# Designing a minibinder for a 14-3-3 domain-containing protein

The target is a 14-3-3 domain-containing protein from Pentapetalae: MATSSPREDNVYLAKLAEQAERYEEMVKFMETVVSAVPSSDELSVEERNLLSVAYKNVIGARRATSPSSVSTGPRSRLSCPRFAPES

Starting binder: MNLLKALVKQGPGTAEEILLDVADDDPDDVEELVEEFAAENPDDEEVRRFARGTLKKIRKKKKQ

Computed backbone of the complex, before any changes:
């Protein structure tokens, strides 16, 4: 077996970036994943989930710079329920 | 927008599905993103079709 593919490497890196809350980096890693997917293949459920998470967080950060925000600092939703369990 | 362009080339149906899921939370932001994406790629027919379809669905969600 040769080395791991850029696709697999960048999925792993995207997961690490998510845990570190570095969503701009997460987007960059997922860009590499998508670019590496052959036209005859499709994104896995895991990869699609990571894309959704990345977009939601990047868009949310972009919205946080909107005018008339009364919240101090970034939005912290750490009390949202379930992050891993299926349900 | 490099990621969105890559998604559309890989599978425009998949790209639309992801953006609609994100639009459940922030429909106005996703609408702006798609409009900006289309404006950045005015000569790409695939991008224009994708953007038109996706914006229509986002706007329909907002009316619900």

All structures and binding outcomes here are computed by a prediction model, not measured.

## L3I and V30I

Assume L3I and V30I are introduced into the starting binder. Is binding predicted to drop?

Yes, it is. In helix 1, I3 keeps leucine's contacts with target E31, V34, L51 and Y55 and adds M30, while I30 in helix 3 settles against target I59. However, binder L4 loses its backbone hydrogen bond to target Y55, and binder L7 leaves that ring. These losses may outweigh the gains. The starting design remains the current lead.

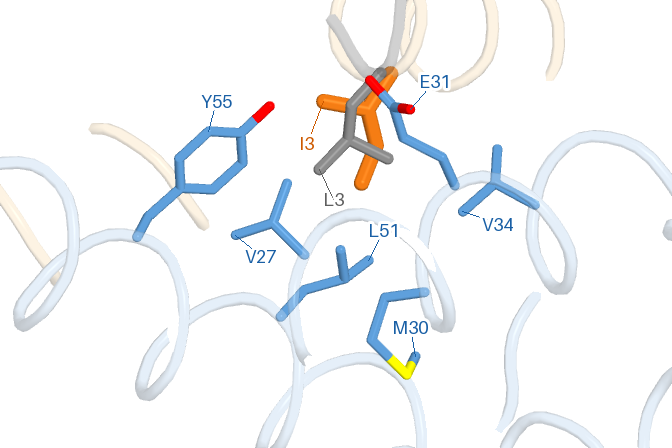
L3I beside target V34, L51 and Y55, with the old side chain gray, the new one orange and target residues blue. Dashes in these pictures mark polar contacts in a single prediction; the discussion ignores those that don't recur across predictions.

## A6L and D26Y

Do A6L and D26Y together enhance affinity, reduce it or leave it unchanged?

They are predicted to enhance it. In helix 1, L6 reaches target E31 as well as the V34 that alanine touches. The loop residue D26 has no stable partner, whereas Y26 lies against target K56, I59 and R63, whose long carbon chains suit an aromatic ring. Either mutation could contribute, and both are carried forward.

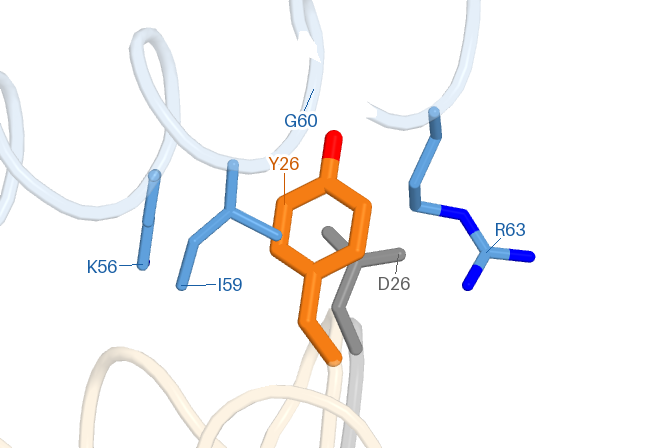
D26Y with target K56, I59, G60 and R63.

## L19K and L33A

Were the binder to carry L19K and L33A, how would it fare against the current lead?

Likely far worse. Binder L19 in helix 2 and L33 in helix 3 both rest on target Y55. With a charge at one site and only a methyl at the other, the variant cannot be placed on the target with confidence. Losing nonpolar cover for Y55, or disturbing the binder's own fold, could be responsible. Neither mutation is kept.

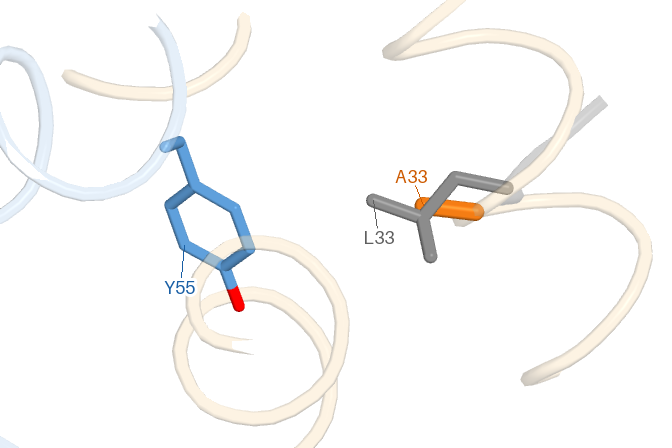
L33A near target Y55, with the variant laid onto the earlier design's pose.

## I18V, L19M and L33M

Do I18V, L19M and L33M bring about stronger binding than the current lead's?

Yes, stronger binding is predicted. Their partners stay the same: binder V18 touches target L51 and Y55, and binder M19 and M33 both touch Y55. The contacts therefore leave the gain unexplained, though a smaller valine and flexible methionines may fit around the ring more comfortably. This variant becomes the current lead.

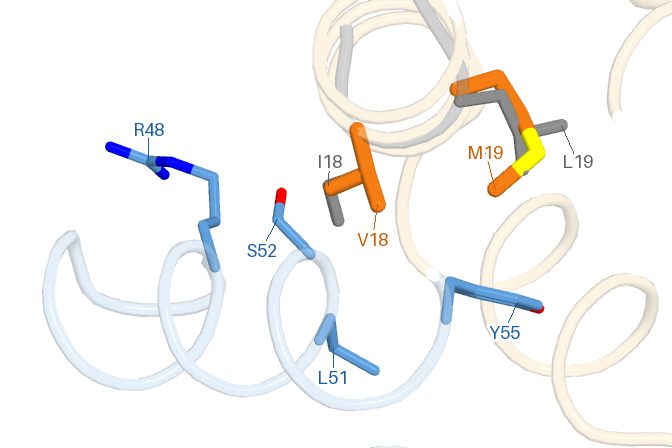
I18V and L19M with target R48, L51, S52 and Y55.

## L4A, T14S and V22I

Suppose the binder takes L4A, T14S and V22I. Is binding predicted to drop?

Yes, a drop is expected. Binder A4 lacks L4's backbone hydrogen bond to target Y55. In helix 2, S14 gives up threonine's contact with target R48 and only grazes E42, while I22 keeps target S52 and Y55 but loses K56. Binder Q10 also loses its hydrogen bond to the target's D41 backbone. No single cause stands out, and the lead is unchanged.

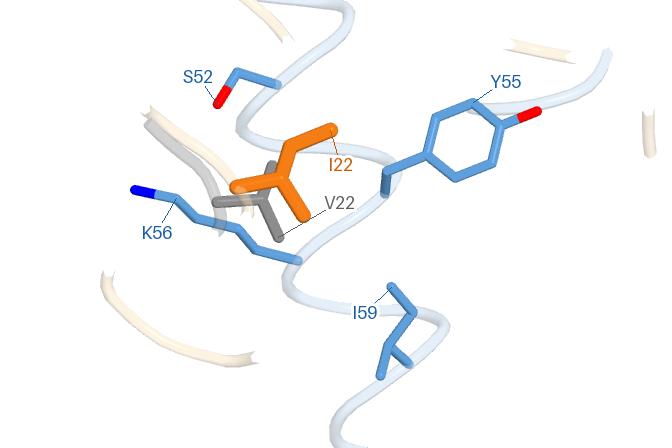
V22I with target S52, Y55, K56 and I59.

## M1S

Is M1S affinity-enhancing, affinity-reducing or affinity-neutral?

Affinity-enhancing, by prediction. The binder's first residue goes from having no lasting contact to brushing target Y55, which hardly explains the gain. Serine often caps the start of a helix, so it may steady helix 1. M1S joins the lead.

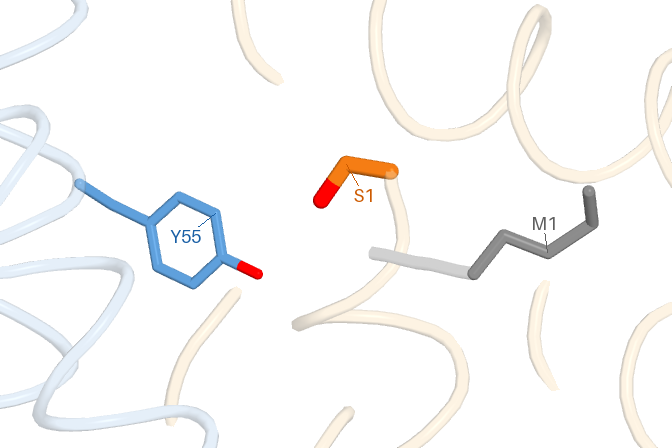
M1S near target Y55, with the old binder laid onto the new pose.

## L3K, E17Y and D21E

How would a binder with L3K, E17Y and D21E compare with the current lead?

It would likely bind far more weakly. Binder K3 forms a salt bridge with target E31 but abandons leucine's contacts with V27, L51 and Y55. In helix 2, Y17 loses glutamate's salt bridge to target R48, and the longer E21 loses aspartate's hydrogen bond to target S52 and salt bridge to K56. The new charge pair seems poor compensation, and the variant is set aside.

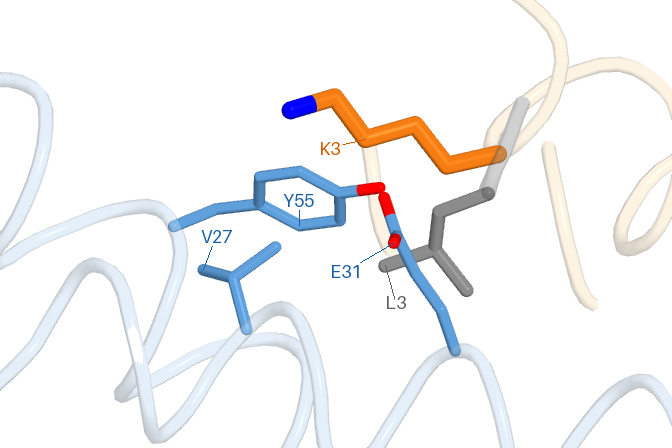
L3K with target V27, E31 and Y55, the old binder laid onto the new pose.

## S1M and V18N

Do S1M and V18N strengthen binding relative to the current lead?

No, predicted binding weakens sharply. Binder M1 now reaches target V58, but it undoes a favorable mutation. Binder N18 stays against target L51 and Y55 and adds a hydrogen bond to S52. Placing a polar amide on that nonpolar surface probably costs more than the bond repays, although the two mutations' effects cannot be separated. The lead keeps S1 and V18.

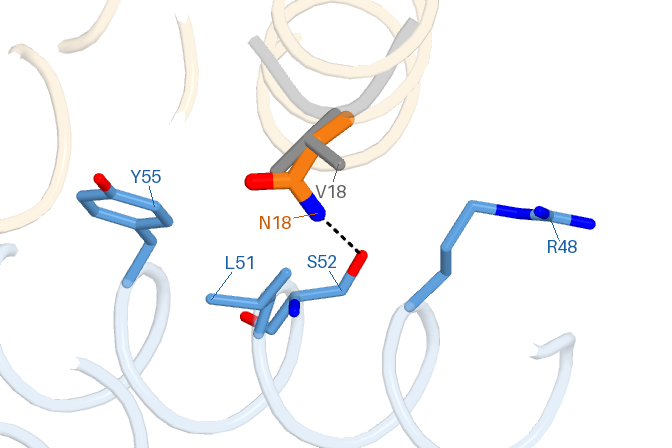
V18N with target R48, L51, S52 and Y55.

## L6I

Assume L6I is introduced alone. Is binding predicted to drop?

Yes, it is predicted to fall. Binder L6 lies against target E31, whereas I6 meets V34 and S35 instead. Binder N2 also loses its hold on target E31, and binder Q10 slips off target L43. Since the two side chains are the same size, isoleucine's branch near the backbone may be altering how helix 1 sits. L6 stays.

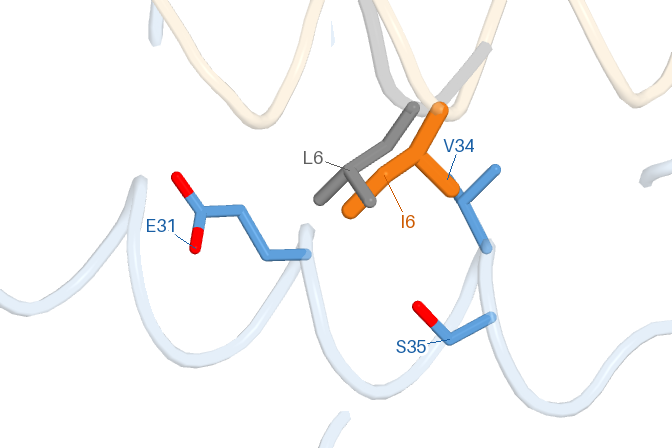
L6I with target E31, V34 and S35.

## Y26F

Which describes Y26F: affinity-enhancing, affinity-reducing or affinity-neutral?

It is predicted to be about neutral. Phenylalanine in this binder loop touches target K56, I59 and R63 just as tyrosine does, suggesting that the ring makes the contact and the hydroxyl adds little. The lead retains Y26.

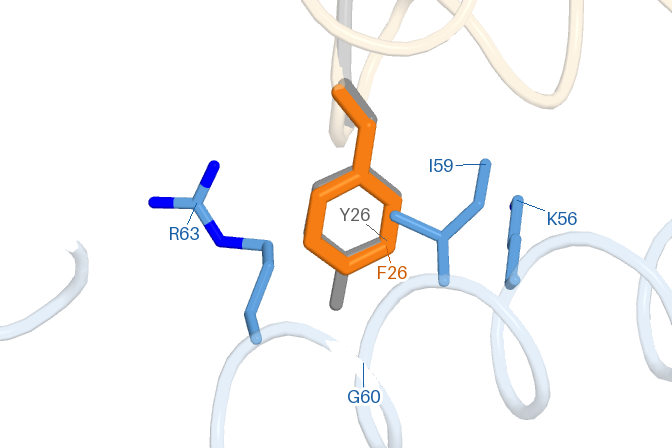
Y26F with target K56, I59, G60 and R63.

## L4V and V22A

Were the binder to carry L4V and V22A, how would it fare relative to the current lead?

Likely much worse. Binder V4 preserves the backbone hydrogen bond to target Y55 and also leans on that residue. Binder V22 nestles among target S52, Y55 and K56, but A22 only skims the last two. A gap there is a plausible cause, though binder N2 also loses target E31 and neither mutation is tested alone. Both are discarded.

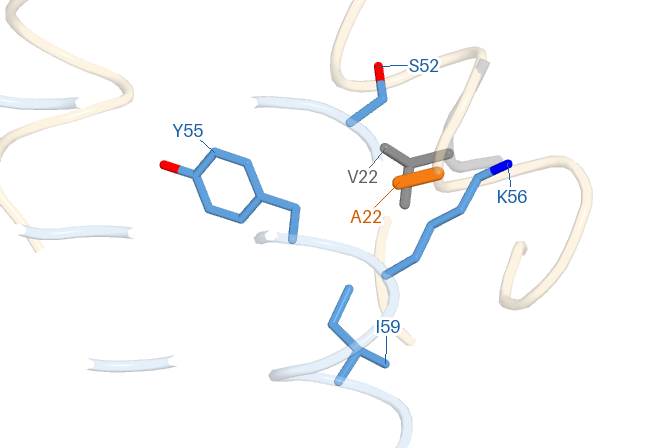
V22A with target S52, Y55, K56 and I59.

## E36R and E40R

Do E36R and E40R produce stronger binding than the current lead's?

Yes, modelled binding strengthens. Neither helix 3 position holds a target contact before or after, so the contacts offer no direct explanation. Elsewhere, binder M33 gains target I59, binder N2 now bonds to target E31 through backbone, and binder E17 loses its salt bridge to target R48. The charge reversals may act through the binder's fold or longer-range electrostatics. Both are carried forward.

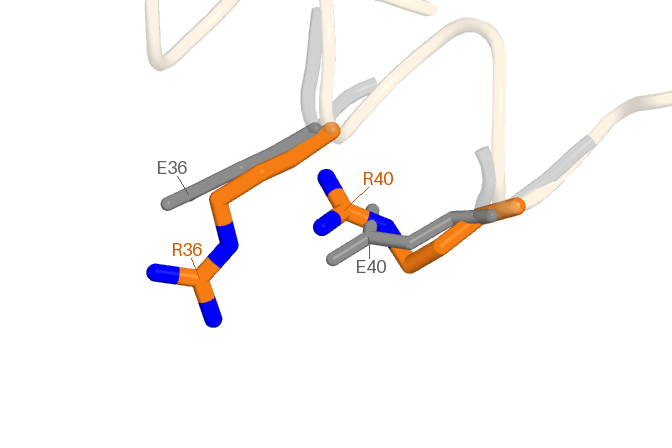
E36R and E40R, with no target residue close enough to be drawn.

## L6F, T14L and Y26I

Suppose L6F, T14L and Y26I are made together. Is binding predicted to drop?

Yes, and steeply. Binder F6 spreads from target E31 onto V34 and S35, binder L14 trades target R48 for L43, and binder I26 keeps target K56 and I59 but misses R63. The whole binder shifts, and its L3 loses target L51 and the backbone hydrogen bond to E31. The added bulk at positions 6 and 14 may be displacing it. The lead stands.

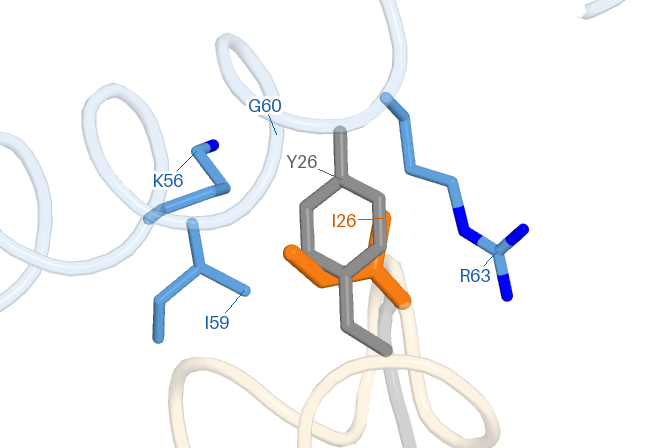
Y26I with target K56, I59, G60 and R63.

## L3M and V18A

Is the pairing of L3M and V18A affinity-enhancing, affinity-reducing or affinity-neutral?

Strongly affinity-reducing, according to the prediction. Binder M3 gains target M30 and V34 but loses V27 and the backbone hydrogen bond to E31. Binder A18 no longer reaches target L51 or Y55, probably leaving a hollow where valine sits, and binder L4 loses its hydrogen bond to Y55. Either mutation may contribute, and neither is adopted.

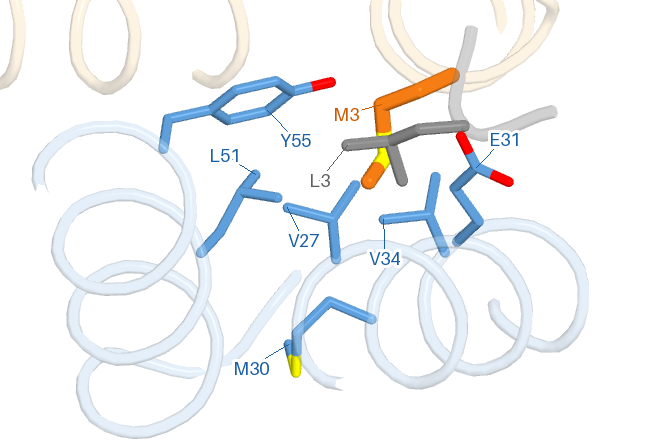
L3M with target V27, M30, E31, V34, L51 and Y55.

## L3F and D21F

With L3F and D21F, how would the binder fare against the current lead?

Far worse, in all likelihood. Binder F3 gains target V34 but loses V27 and the backbone hydrogen bond to E31. Binder F21 still touches target S52 and K56, with a backbone hydrogen bond to the latter, but its ring cannot reproduce aspartate's bond to S52 or salt bridge to K56. Bulk seems a poor replacement for these specific interactions, and the lead is unchanged.

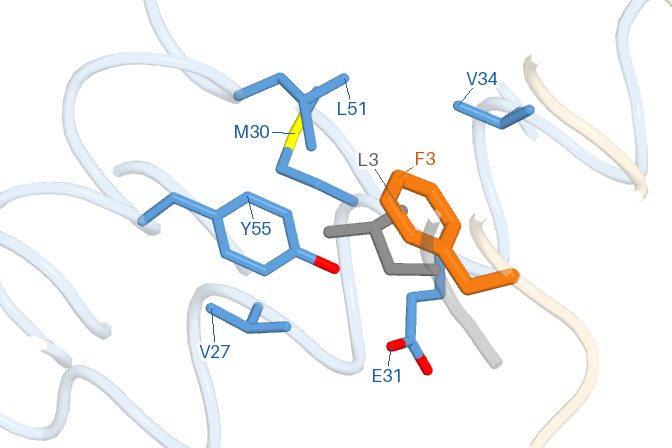
L3F with target V27, M30, E31, V34, L51 and Y55.

## M33W

Does M33W give stronger binding than the current lead's?

No, binding is predicted to weaken greatly. Binder M33 spans target Y55 and I59, while W33 touches only Y55. Gains elsewhere, including a restored salt bridge from binder E17 to target R48, do not make up for it. The rigid indole is probably too bulky for a site that accepts leucine or methionine. M33 stays.

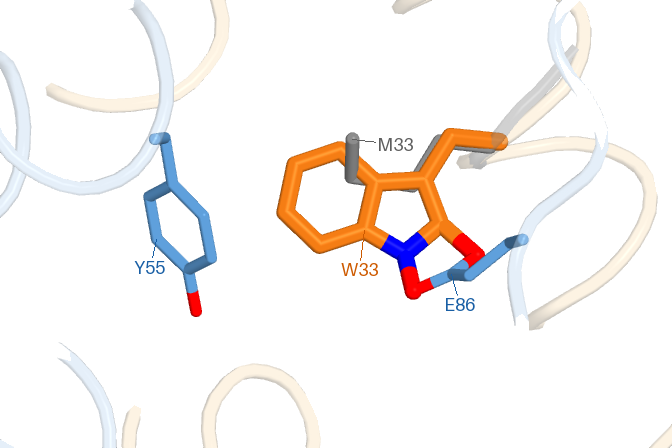
M33W with target Y55 and E86, the old binder laid onto the new pose.

## What this target wants from a binder

The best design carries M1S, A6L, I18V, L19M, D26Y, L33M, E36R and E40R. It is predicted to bind far better than the starting design, with a confidently modelled interface.

Final binder: SNLLKLLVKQGPGTAEEVMLDVADDYPDDVEEMVERFAARNPDDEEVRRFARGTLKKIRKKKKQ

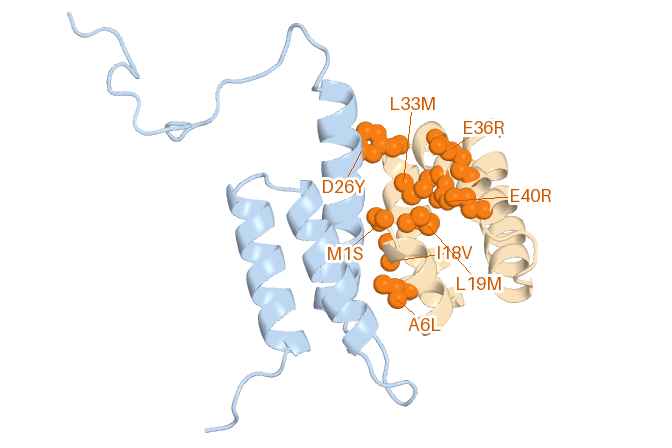
The final complex, with the target pale blue, the binder pale orange and side chains that differ from the start as orange spheres.

The predictions favor medium-sized nonpolar side chains around target L51 and Y55. Binder L3 and V18 touch both, L7 covers L51, and M19, V22 and M33 gather on Y55. Every variant replacing L3 or V22 fares worse, though each has other mutations too. In helix 1, serine is preferred to methionine at position 1, and leucine to isoleucine at position 6.

Around this core, the favored design has an aromatic ring, tyrosine or phenylalanine, at position 26 against target K56, I59 and R63. Binder D21 and D25 pair with target K56, and binder D29 with target R63. Binder Q10 bonds to the target's D41 backbone, and binder T14 rests on target R48. Arginines at binder positions 36 and 40 are favored as a pair, despite making no direct contact.

The predictions argue against tryptophan at binder position 33 and, from combined mutations, against shrinking the core to alanine, putting charged or polar groups into it, or replacing D21. An added contact is not enough if it disturbs the fit around target Y55.